Minibinder designs against a SnoaL-like protein from Cyclobacteriaceae

The target is a SnoaL-like protein from Cyclobacteriaceae, or possibly one domain of it.

Target sequence: MLKTQLSTILFVLLLSFTAKGQIESNIINAAHAYARAQINSDVEAILNFTHPGLIEQAGGREEMKKTWQKIYDNQQSKGIRLQEFRVKEPIQHTRSSGEIHALVPVVTTSKVPGGQLITETNLIAVSEEGNDRWYFLETTSIDERNVTKVLEKWDGSLILPFKKAPVFKEDKK

Starting binder: MKLKLLPLFDVESNLEALRELDDDDDDDYVYTVYVEDEDGNIYQFWFYDGEAYVLSDNGFSRYRYDEPKSEVIREIVSQ

Co-folded model of the target and the binder:
């Protein structure tokens, strides 16, 4: 009887750890796929990861695609290039009204004229519960005043970190 | 000079940028916006703590400002 109760408690605890770890792993895997899409200037993959609310506000997928392509073409012609898109831990996540919301710390490094531009920021990752599909929002210009304009189910249980200005690292002269 | 604000994955900030470029009530937040000029040059701006950070063809620059963000953008792009 006691051995049976202990085995049941341990099994429930192991299931709980496995379920939590799986959510974090799914978020991290999706974030790495998003990072690869960004590194490769893969506009279609980026759009597939872009939250539908952002796409709608941009005037639709085709309009956002044209804008991304224009920006990438301009940057490539001028030697501006994203070199690194690093996903960091820890990942914070919560459930709100049938969605999973997460904060994903990221560091980006871009080659720019005269050096490198380094940005520390966060992504919001969003999925519906029971769905393997993840969407991302960049939080550079997102705060508590405007986040619900895109994410209606945002409940404030995740705290948006303080924003950081970009850092320029000059090339050796 | 005609300036065009480009929507991106920070679309909420781009839609708000016209209002907030002339209504600067919180300097603790970074705002990012892409601006296209008449010649097709693209500038990326960040605004934080009374400073404008600009990435363009000429590289990365930083400017202290106390005028509206729209004026800062016009001044920098017109250089």
């Amino acid at each position: 009887m006691l051995k049976t109760q202990l085995s049941t408690i341990l099994f429930v605890l192991l299931l709980s750890f496995t379920a939590k770890g799986q959510i974090e792993s799914n978020i991290i895997n999706a974030a790495h796929a998003y990072a690869r899409a960004q590194i490769n200037s893969d506009v279609e993959a980026i759009l597939n990861f872009t939250h539908p609310g952002l796409i709608e506000q941009a005037g639709g997928r085709e309009e956002m695609k044209k804008t991304w392509q224009k920006i990438y073409d301009n940057q490539q012609s001028k030697g501006i290039r994203l070199q690194e898109f690093r996903v960091k831990e820890p990942i914070q996540h919560t459930r709100s009204s049938g969605e999973i919301h997460a904060l994903v710390p990221v560091v980006t490094t871009s080659k720019v004229p005269g050096g490198q531009l380094i940005t520390e920021t966060n992504l919001i990752a969003v999925s519906e519960e029971g769905n393997d599909r993840w969407y991302f929002l960049e939080t550079t210009s997102i705060d508590e005043r405007n986040v619900t304009k895109v994410l209606e189910k945002w409940d404030g249980s995740l705290i948006l970190p303080f924003k950081k200005a970009p850092v320029f690292k000059e090339d050796k002269k | 000079m005609k300036l065009k604000l480009l929507p991106l994955f920070d679309v909420e900030s781009n839609l708000e940028a016209l209002r907030e470029l002339d209504d600067d009530d919180d300097d603790d937040y970074v705002y990012t916006v892409y601006v296209e000029d008449e010649d097709g040059n693209i500038y990326q701006f960040w605004f934080y703590d009374g400073e404008a950070y600009v990435l363009s063809d000429n590289g990365f620059s930083r400017y202290r400002y106390d005028e509206p963000k729209s004026e800062v953008i016009r001044e920098i792009v017109s250089q």

Every structure and outcome here is a model's prediction of the interface, and none is a laboratory measurement.

The first mutant changes the binder's L to Y at position 8 and E to R at position 36, and is classed as strongly reducing predicted affinity. In the starting design, binder loop residue L8 rests against target W68 and I71, and strand residue E36 forms a salt bridge with target K70. A bulkier ring and a reversed charge could each disturb this arrangement, but the model cannot place the mutant reliably, so the cause is uncertain. The starting design remains the incumbent, the best so far.

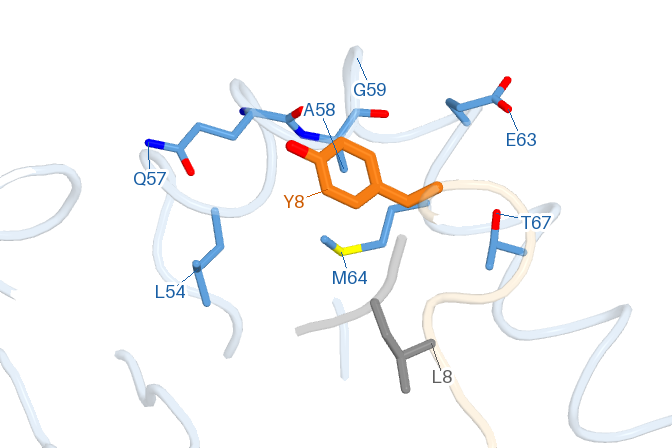
L to Y at position 8, overlaid on the earlier pose near target L54, M64 and T67, with the old side chain gray, the new one orange and target residues blue. The close-ups each come from a single predicted structure, whose polar contacts are dashed; only those that persist from model to model count as bonds in the text.

With V to L at position 11 and Y to F at position 48, predicted binding is better than the incumbent's. The longer loop residue at 11 moves from target L54 to Q57. On the binder's second strand, F48 keeps target A165 and adds P166, a nonpolar surface that plausibly suits a ring without a hydroxyl. Neither swap is tested alone, and both carry forward in the new incumbent.

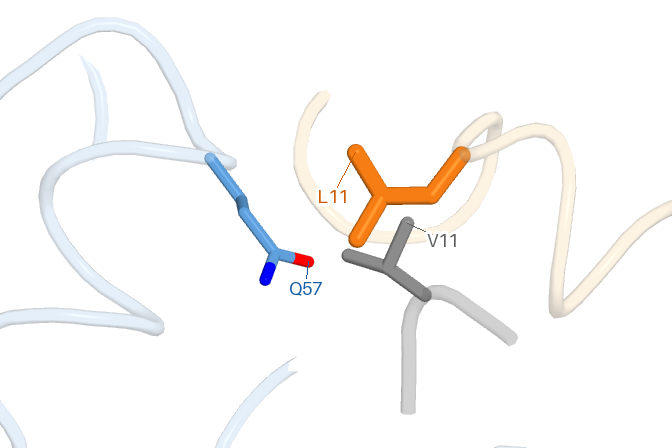
V to L at position 11 beside target Q57, with the old binder overlaid on the new pose.

Swapping P to Q at position 7, D to N at 28, Y to M at 29 and S to Y at 56 seems, in the model, to diminish affinity. Binder Q7 loses the proline's contact with target E63, and N28 still only grazes target K163. M29 reaches target S141 and D143, and Y56 meets target K78, but these gains evidently do not compensate. Removing proline may loosen the binder's loop. The incumbent stays.

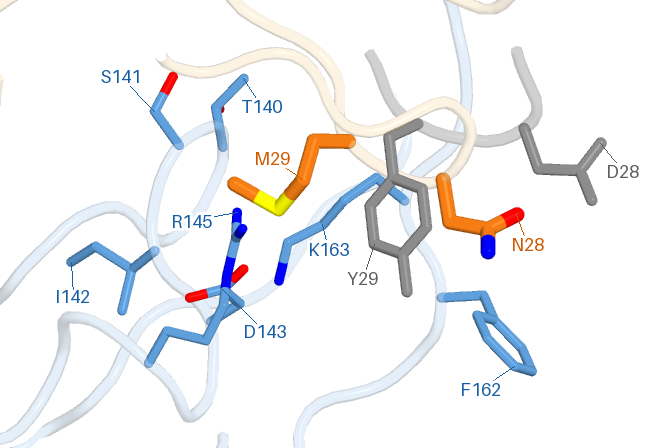
Y to M at position 29 and D to N at 28, near target S141, D143 and K163.

When you put S to T at position 13, F to W at 48, L to M at 55 and F to H at 60 into the binder, predicted affinity falls sharply. Binder F60 lies against target L117, P166 and F168, whereas the more polar H60 hydrogen-bonds to the backbone of target P113. W48 loses target P166 and T13 loses target K149, while M55 keeps target I80 and V112. The pose moves, and the lost hydrophobic contact is a likely cause. The swaps are dropped.

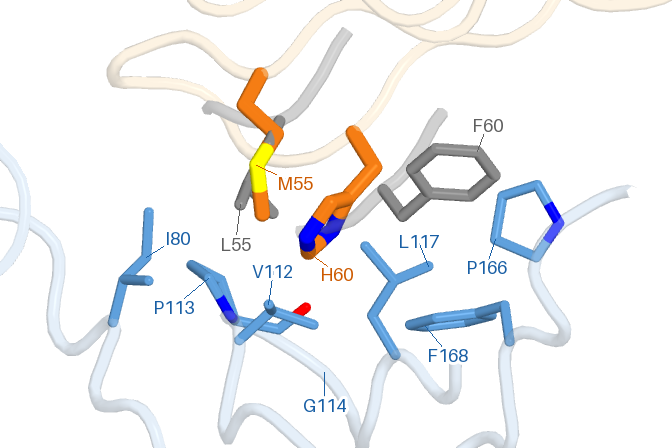
L to M at position 55 and F to H at 60, among target I80, V112, P113, L117 and F168.

Following Y to R at position 31 and E to F at 36, the binder is expected to hold the target about as tightly as the incumbent. Binder R31 adds a hydrogen bond to the backbone of target S141 and a salt bridge with target D143, but sits near the like charge of target R145. F36 gives up the bridge to target K70. Gains and losses may cancel, and the incumbent stays.

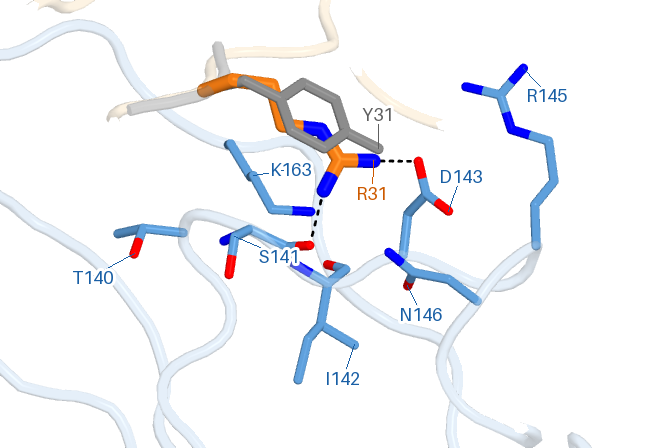
Y to R at position 31, near target S141, D143 and R145.

The mutant with L to Q at position 8 and A to L at 17 behaves as a compromised binder in the prediction. Binder L8 nestles against target M64 and W68, but Q8 finds no lasting partner and the pose changes. Position 17, in the binder's first helix, is off the interface either way. A polar amide probably suits this hydrophobic patch poorly. Neither swap is kept.

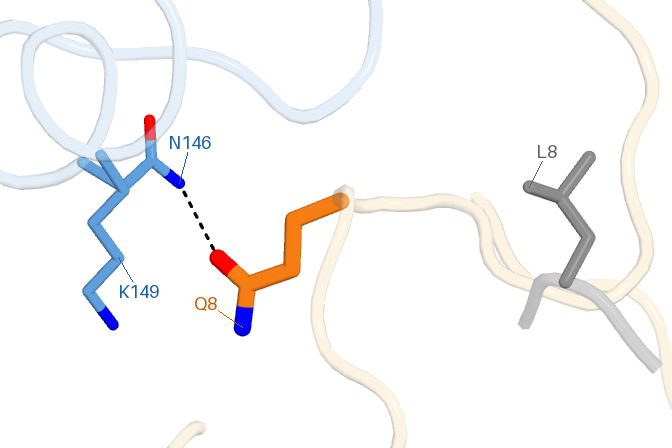
L to Q at position 8, with target N146 and K149 drawn and the old binder overlaid on the new pose.

The mutant carrying L to F at position 11, V to A at 35, L to I at 55 and D to N at 57 is classed as strongly reducing predicted affinity. Binder F11 loses target Q57, and I55, branched closer to the backbone, trades target I80 for L117. N57 hydrogen-bonds to target K78. Position 35 has no stable target contact, though a smaller residue could weaken the binder's own core. The pose shifts, no single swap can be blamed, and the incumbent stays.

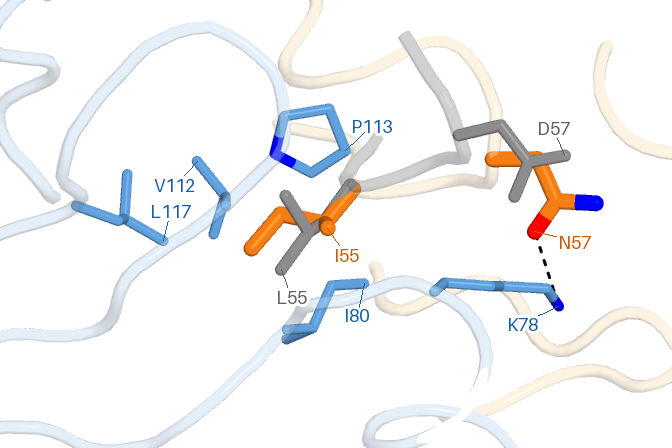
L to I at position 55 and D to N at 57, near target K78, I80, V112 and L117.

Against the incumbent, D to L at position 28, E to I at 36, F to V at 48 and G to L at 59 give far worse predicted binding. The small binder V48 reaches target A165 but not P166, and I36 cannot pair with target K70. L28 and L59 add no real contact, and the binder settles differently. Both valine and tryptophan at 48 lose P166, suggesting that phenylalanine fits best. The mutant is set aside.

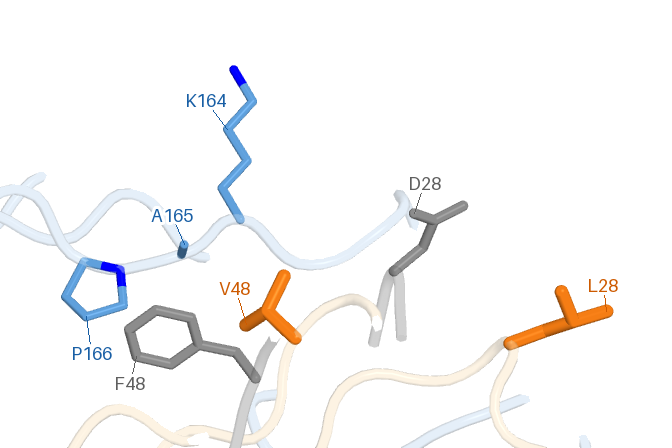
F to V at position 48 and D to L at 28, with target K164, A165 and P166.

Swapping L to V at position 8 and Y to F at 34 seems, in the model, to enhance affinity. Binder V8 leaves target M64 and sits against T67, W68 and I71, while strand residue F34 keeps its contact with target I71. Elsewhere, binder F9 picks up target E138 and binder L11 reaches target N146. A compact side chain and a less polar ring may seat better on this target helix. Both swaps enter the new incumbent.

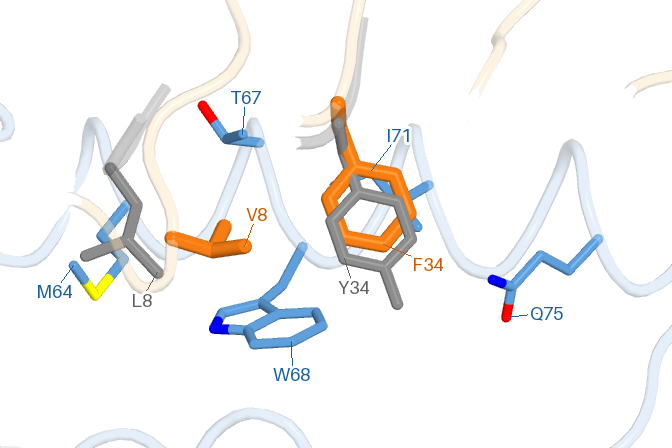
L to V at position 8 and Y to F at 34, near target T67, W68 and I71, with the old binder overlaid on the new pose.

When you introduce E to D at position 36 and G to L at 59, predicted affinity falls. The shorter binder D36 keeps the salt bridge with target K70 but no longer lies along it, and binder I42 loses its backbone hydrogen bond to target K78. L59 only brushes target P113, as glycine does, and may strain its loop. The incumbent stays.

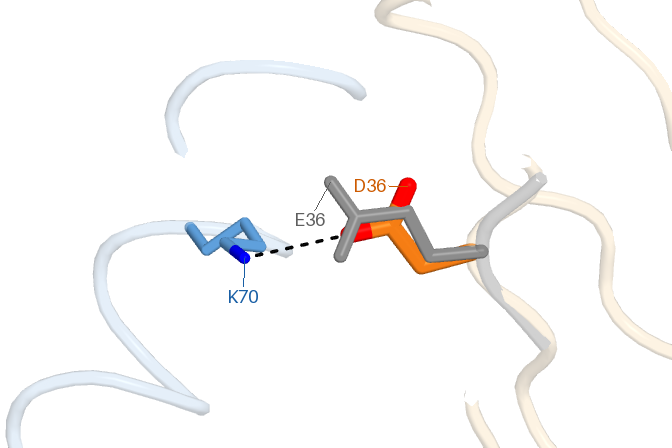
E to D at position 36 beside target K70.

Following L to F at position 11 and I to L at 42, the binder is expected to bind much less tightly. Binder L11 by now sits among target I142, N146 and V150, and F11 leaves them for Q57. Nearby, binder F9, E12 and S13 also lose contacts. L42 keeps the isoleucine's partners, target K70, I71, N74 and K78, so an ill-fitting ring at 11 is the likelier cause. Both swaps are discarded.

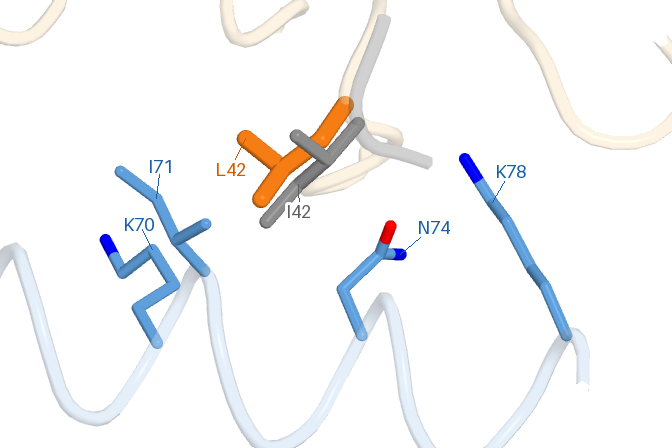
I to L at position 42, among target K70, I71, N74 and K78.

The mutant with F to G at position 9 and V to L at 30 behaves as a weaker binder in the model. Binder G9 has no side chain to cover target W68 and E138, and binder L11 slips off target N146 and V150, perhaps because the loop is more flexible. L30 gains target K163, apparently without making up the loss. The incumbent stays.

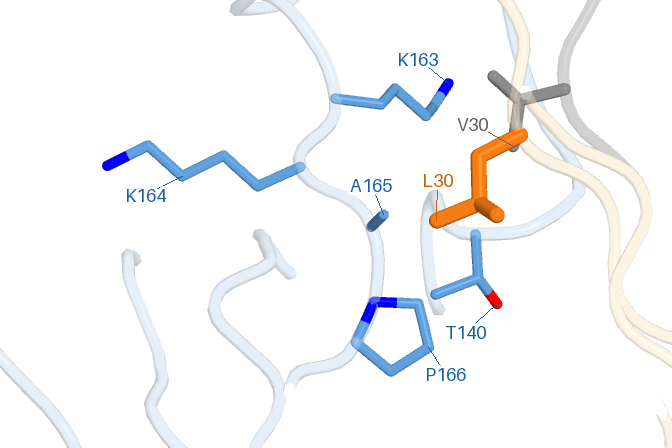
V to L at position 30, near target T140, K163 and K164.

The pairing of E to L at position 12 and L to A at 55 is classed as strongly reducing predicted affinity. Binder L12 loses the glutamate's contact and backbone hydrogen bond with target Q57, and neighboring binder S13 and N14 lose contacts too. A55 is too short to reach target I80 and scarcely meets V112, probably leaving a hydrophobic gap. Either loss could matter, and neither swap is kept.

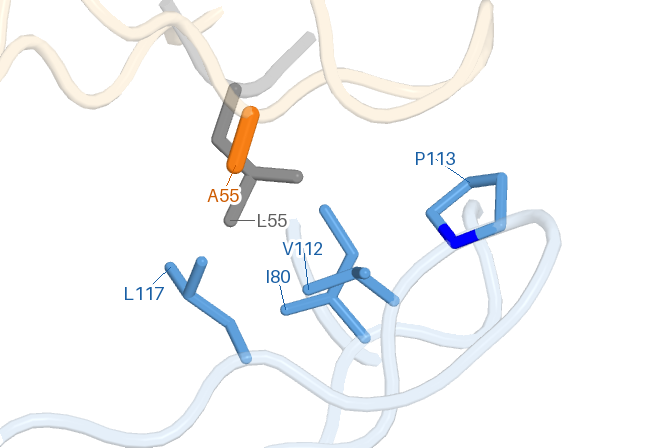
L to A at position 55, near target I80 and V112.

Compared with the incumbent, F to Q at position 9, D to F at 25, Y to L at 31 and D to E at 57 give better predicted binding. Binder L31 lies against target T140 and K163 and makes a backbone hydrogen bond to target S141. Q9 releases target W68 but keeps E138, a reasonable neighbor for an amide. E57 touches target K78 without the earlier salt bridge, and F25 stays off the interface. Binder S13 gains a hydrogen bond to target K149, and binder D26 a salt bridge with target R145. The credit cannot be divided, and all four swaps pass into the new incumbent.

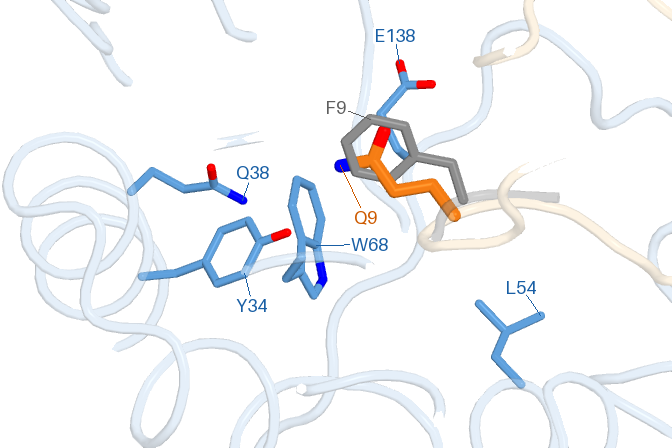
F to Q at position 9, near target L54, W68 and E138.

Swapping T to S at position 32 and E to D at 57 seems to leave predicted affinity intact. Binder S32 preserves the contact with target T140 and the backbone hydrogen bond to target S141, which needs no methyl group. D57 restores the salt bridge with target K78 to no evident benefit. The incumbent stays.

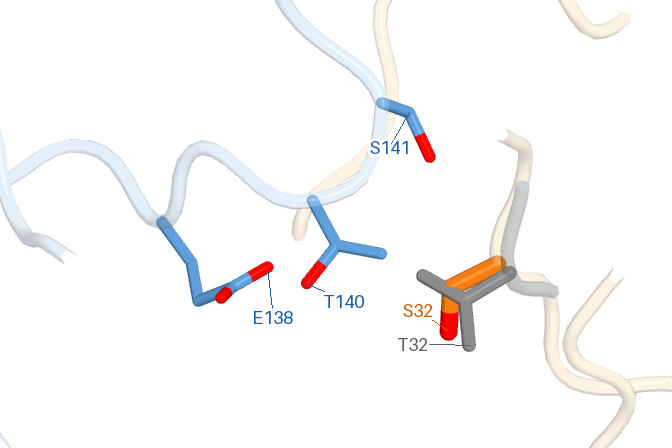
T to S at position 32, beside target T140 and S141.

When you combine D to G at position 10 with E to D at 57, predicted affinity falls. Binder D57 again bridges to target K78, and since it is tolerated in the previous mutant, suspicion rests on G10. Position 10 hardly meets the target, yet binder Q9 loses target E138 and binder N14 loses its hydrogen bond to the backbone of target S141. Glycine may loosen the loop that positions them. The swaps are dropped.

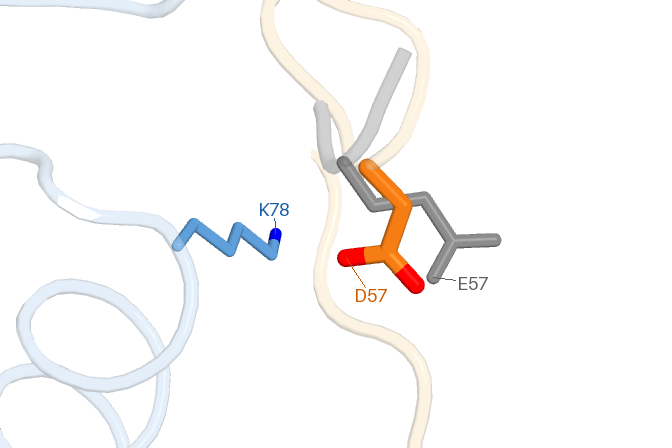
E to D at position 57 beside target K78.

Following Y to I at position 29, I to T at 42, E to S at 57 and G to A at 59, the binder is expected to bind less tightly. Binder T42 hydrogen-bonds to target N74 but lets go of target K70, I71 and K78, plausibly a poor exchange for nonpolar contact. I29 still meets target R145, S57 still meets target K78, and A59 only skims target P113. The incumbent stays.

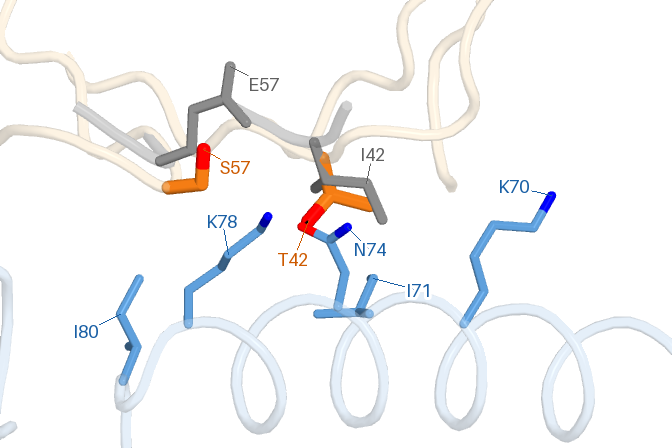
I to T at position 42 and E to S at 57, near target I71, N74 and K78.

The mutant with V to E at position 30 and R to Y at 74 behaves as a severely compromised binder in the prediction. Binder E30 touches target K163 without forming a salt bridge, and binder S13 loses its hydrogen bond to target K149. Position 74, in the binder's second helix, is away from the target. These contacts do not explain so large a drop, and the incumbent stays.

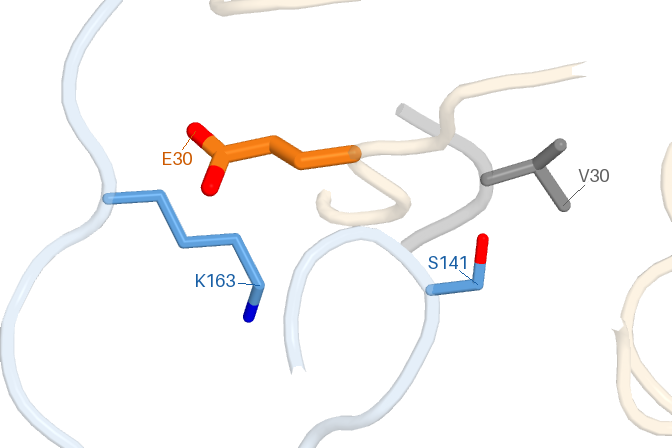
V to E at position 30, near target S141 and K163.

The best design overall has V8, Q9, L11, F25, L31, F34, F48 and E57 in place of the starting residues. Its interface is modelled with confidence, and its predicted binding is far better than the starting design's.

Final binder: MKLKLLPVQDLESNLEALRELDDDFDDDYVLTVFVEDEDGNIYQFWFFDGEAYVLSENGFSRYRYDEPKSEVIREIVSQ

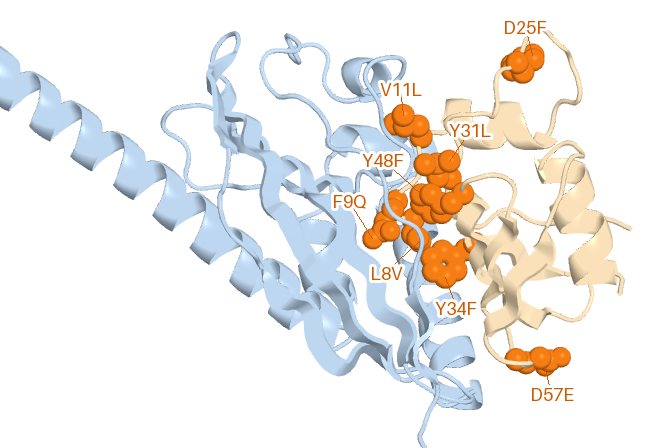
The final complex, with the target pale blue, the binder pale orange and the side chains that differ from the start as orange spheres.

The predictions favor well-fitted nonpolar side chains on two regions of this target. The helix bearing target T67, W68 and I71 takes binder V8, F34 and I42. The surface formed by target I80, V112, L117, A165, P166 and F168 takes binder L55 and the rings of W46, F48, Y53 and F60, although W46 and Y53 are never varied. Leucine is also favored at binder 11, near target N146 and V150, and at binder 31, near target T140 and K163.

Among polar contacts, the best models keep backbone hydrogen bonds from binder 31 and 32 to target S141, and use binder E12, S13 and N14 to engage target Q57, K149 and N146. Salt bridges look more negotiable: either acid serves at binder 57, and the pairing of binder E36 with target K70 is lost without net cost in one mutant.

The predictions argue against tyrosine or glutamine at binder 8, glycine at 9 or 10, phenylalanine at 11, polar residues at 42 or 60, and replacing V30, F48, L55 or G59. Every mutant changes several residues at once, so each of these preferences is an inference that a single swap would need to confirm.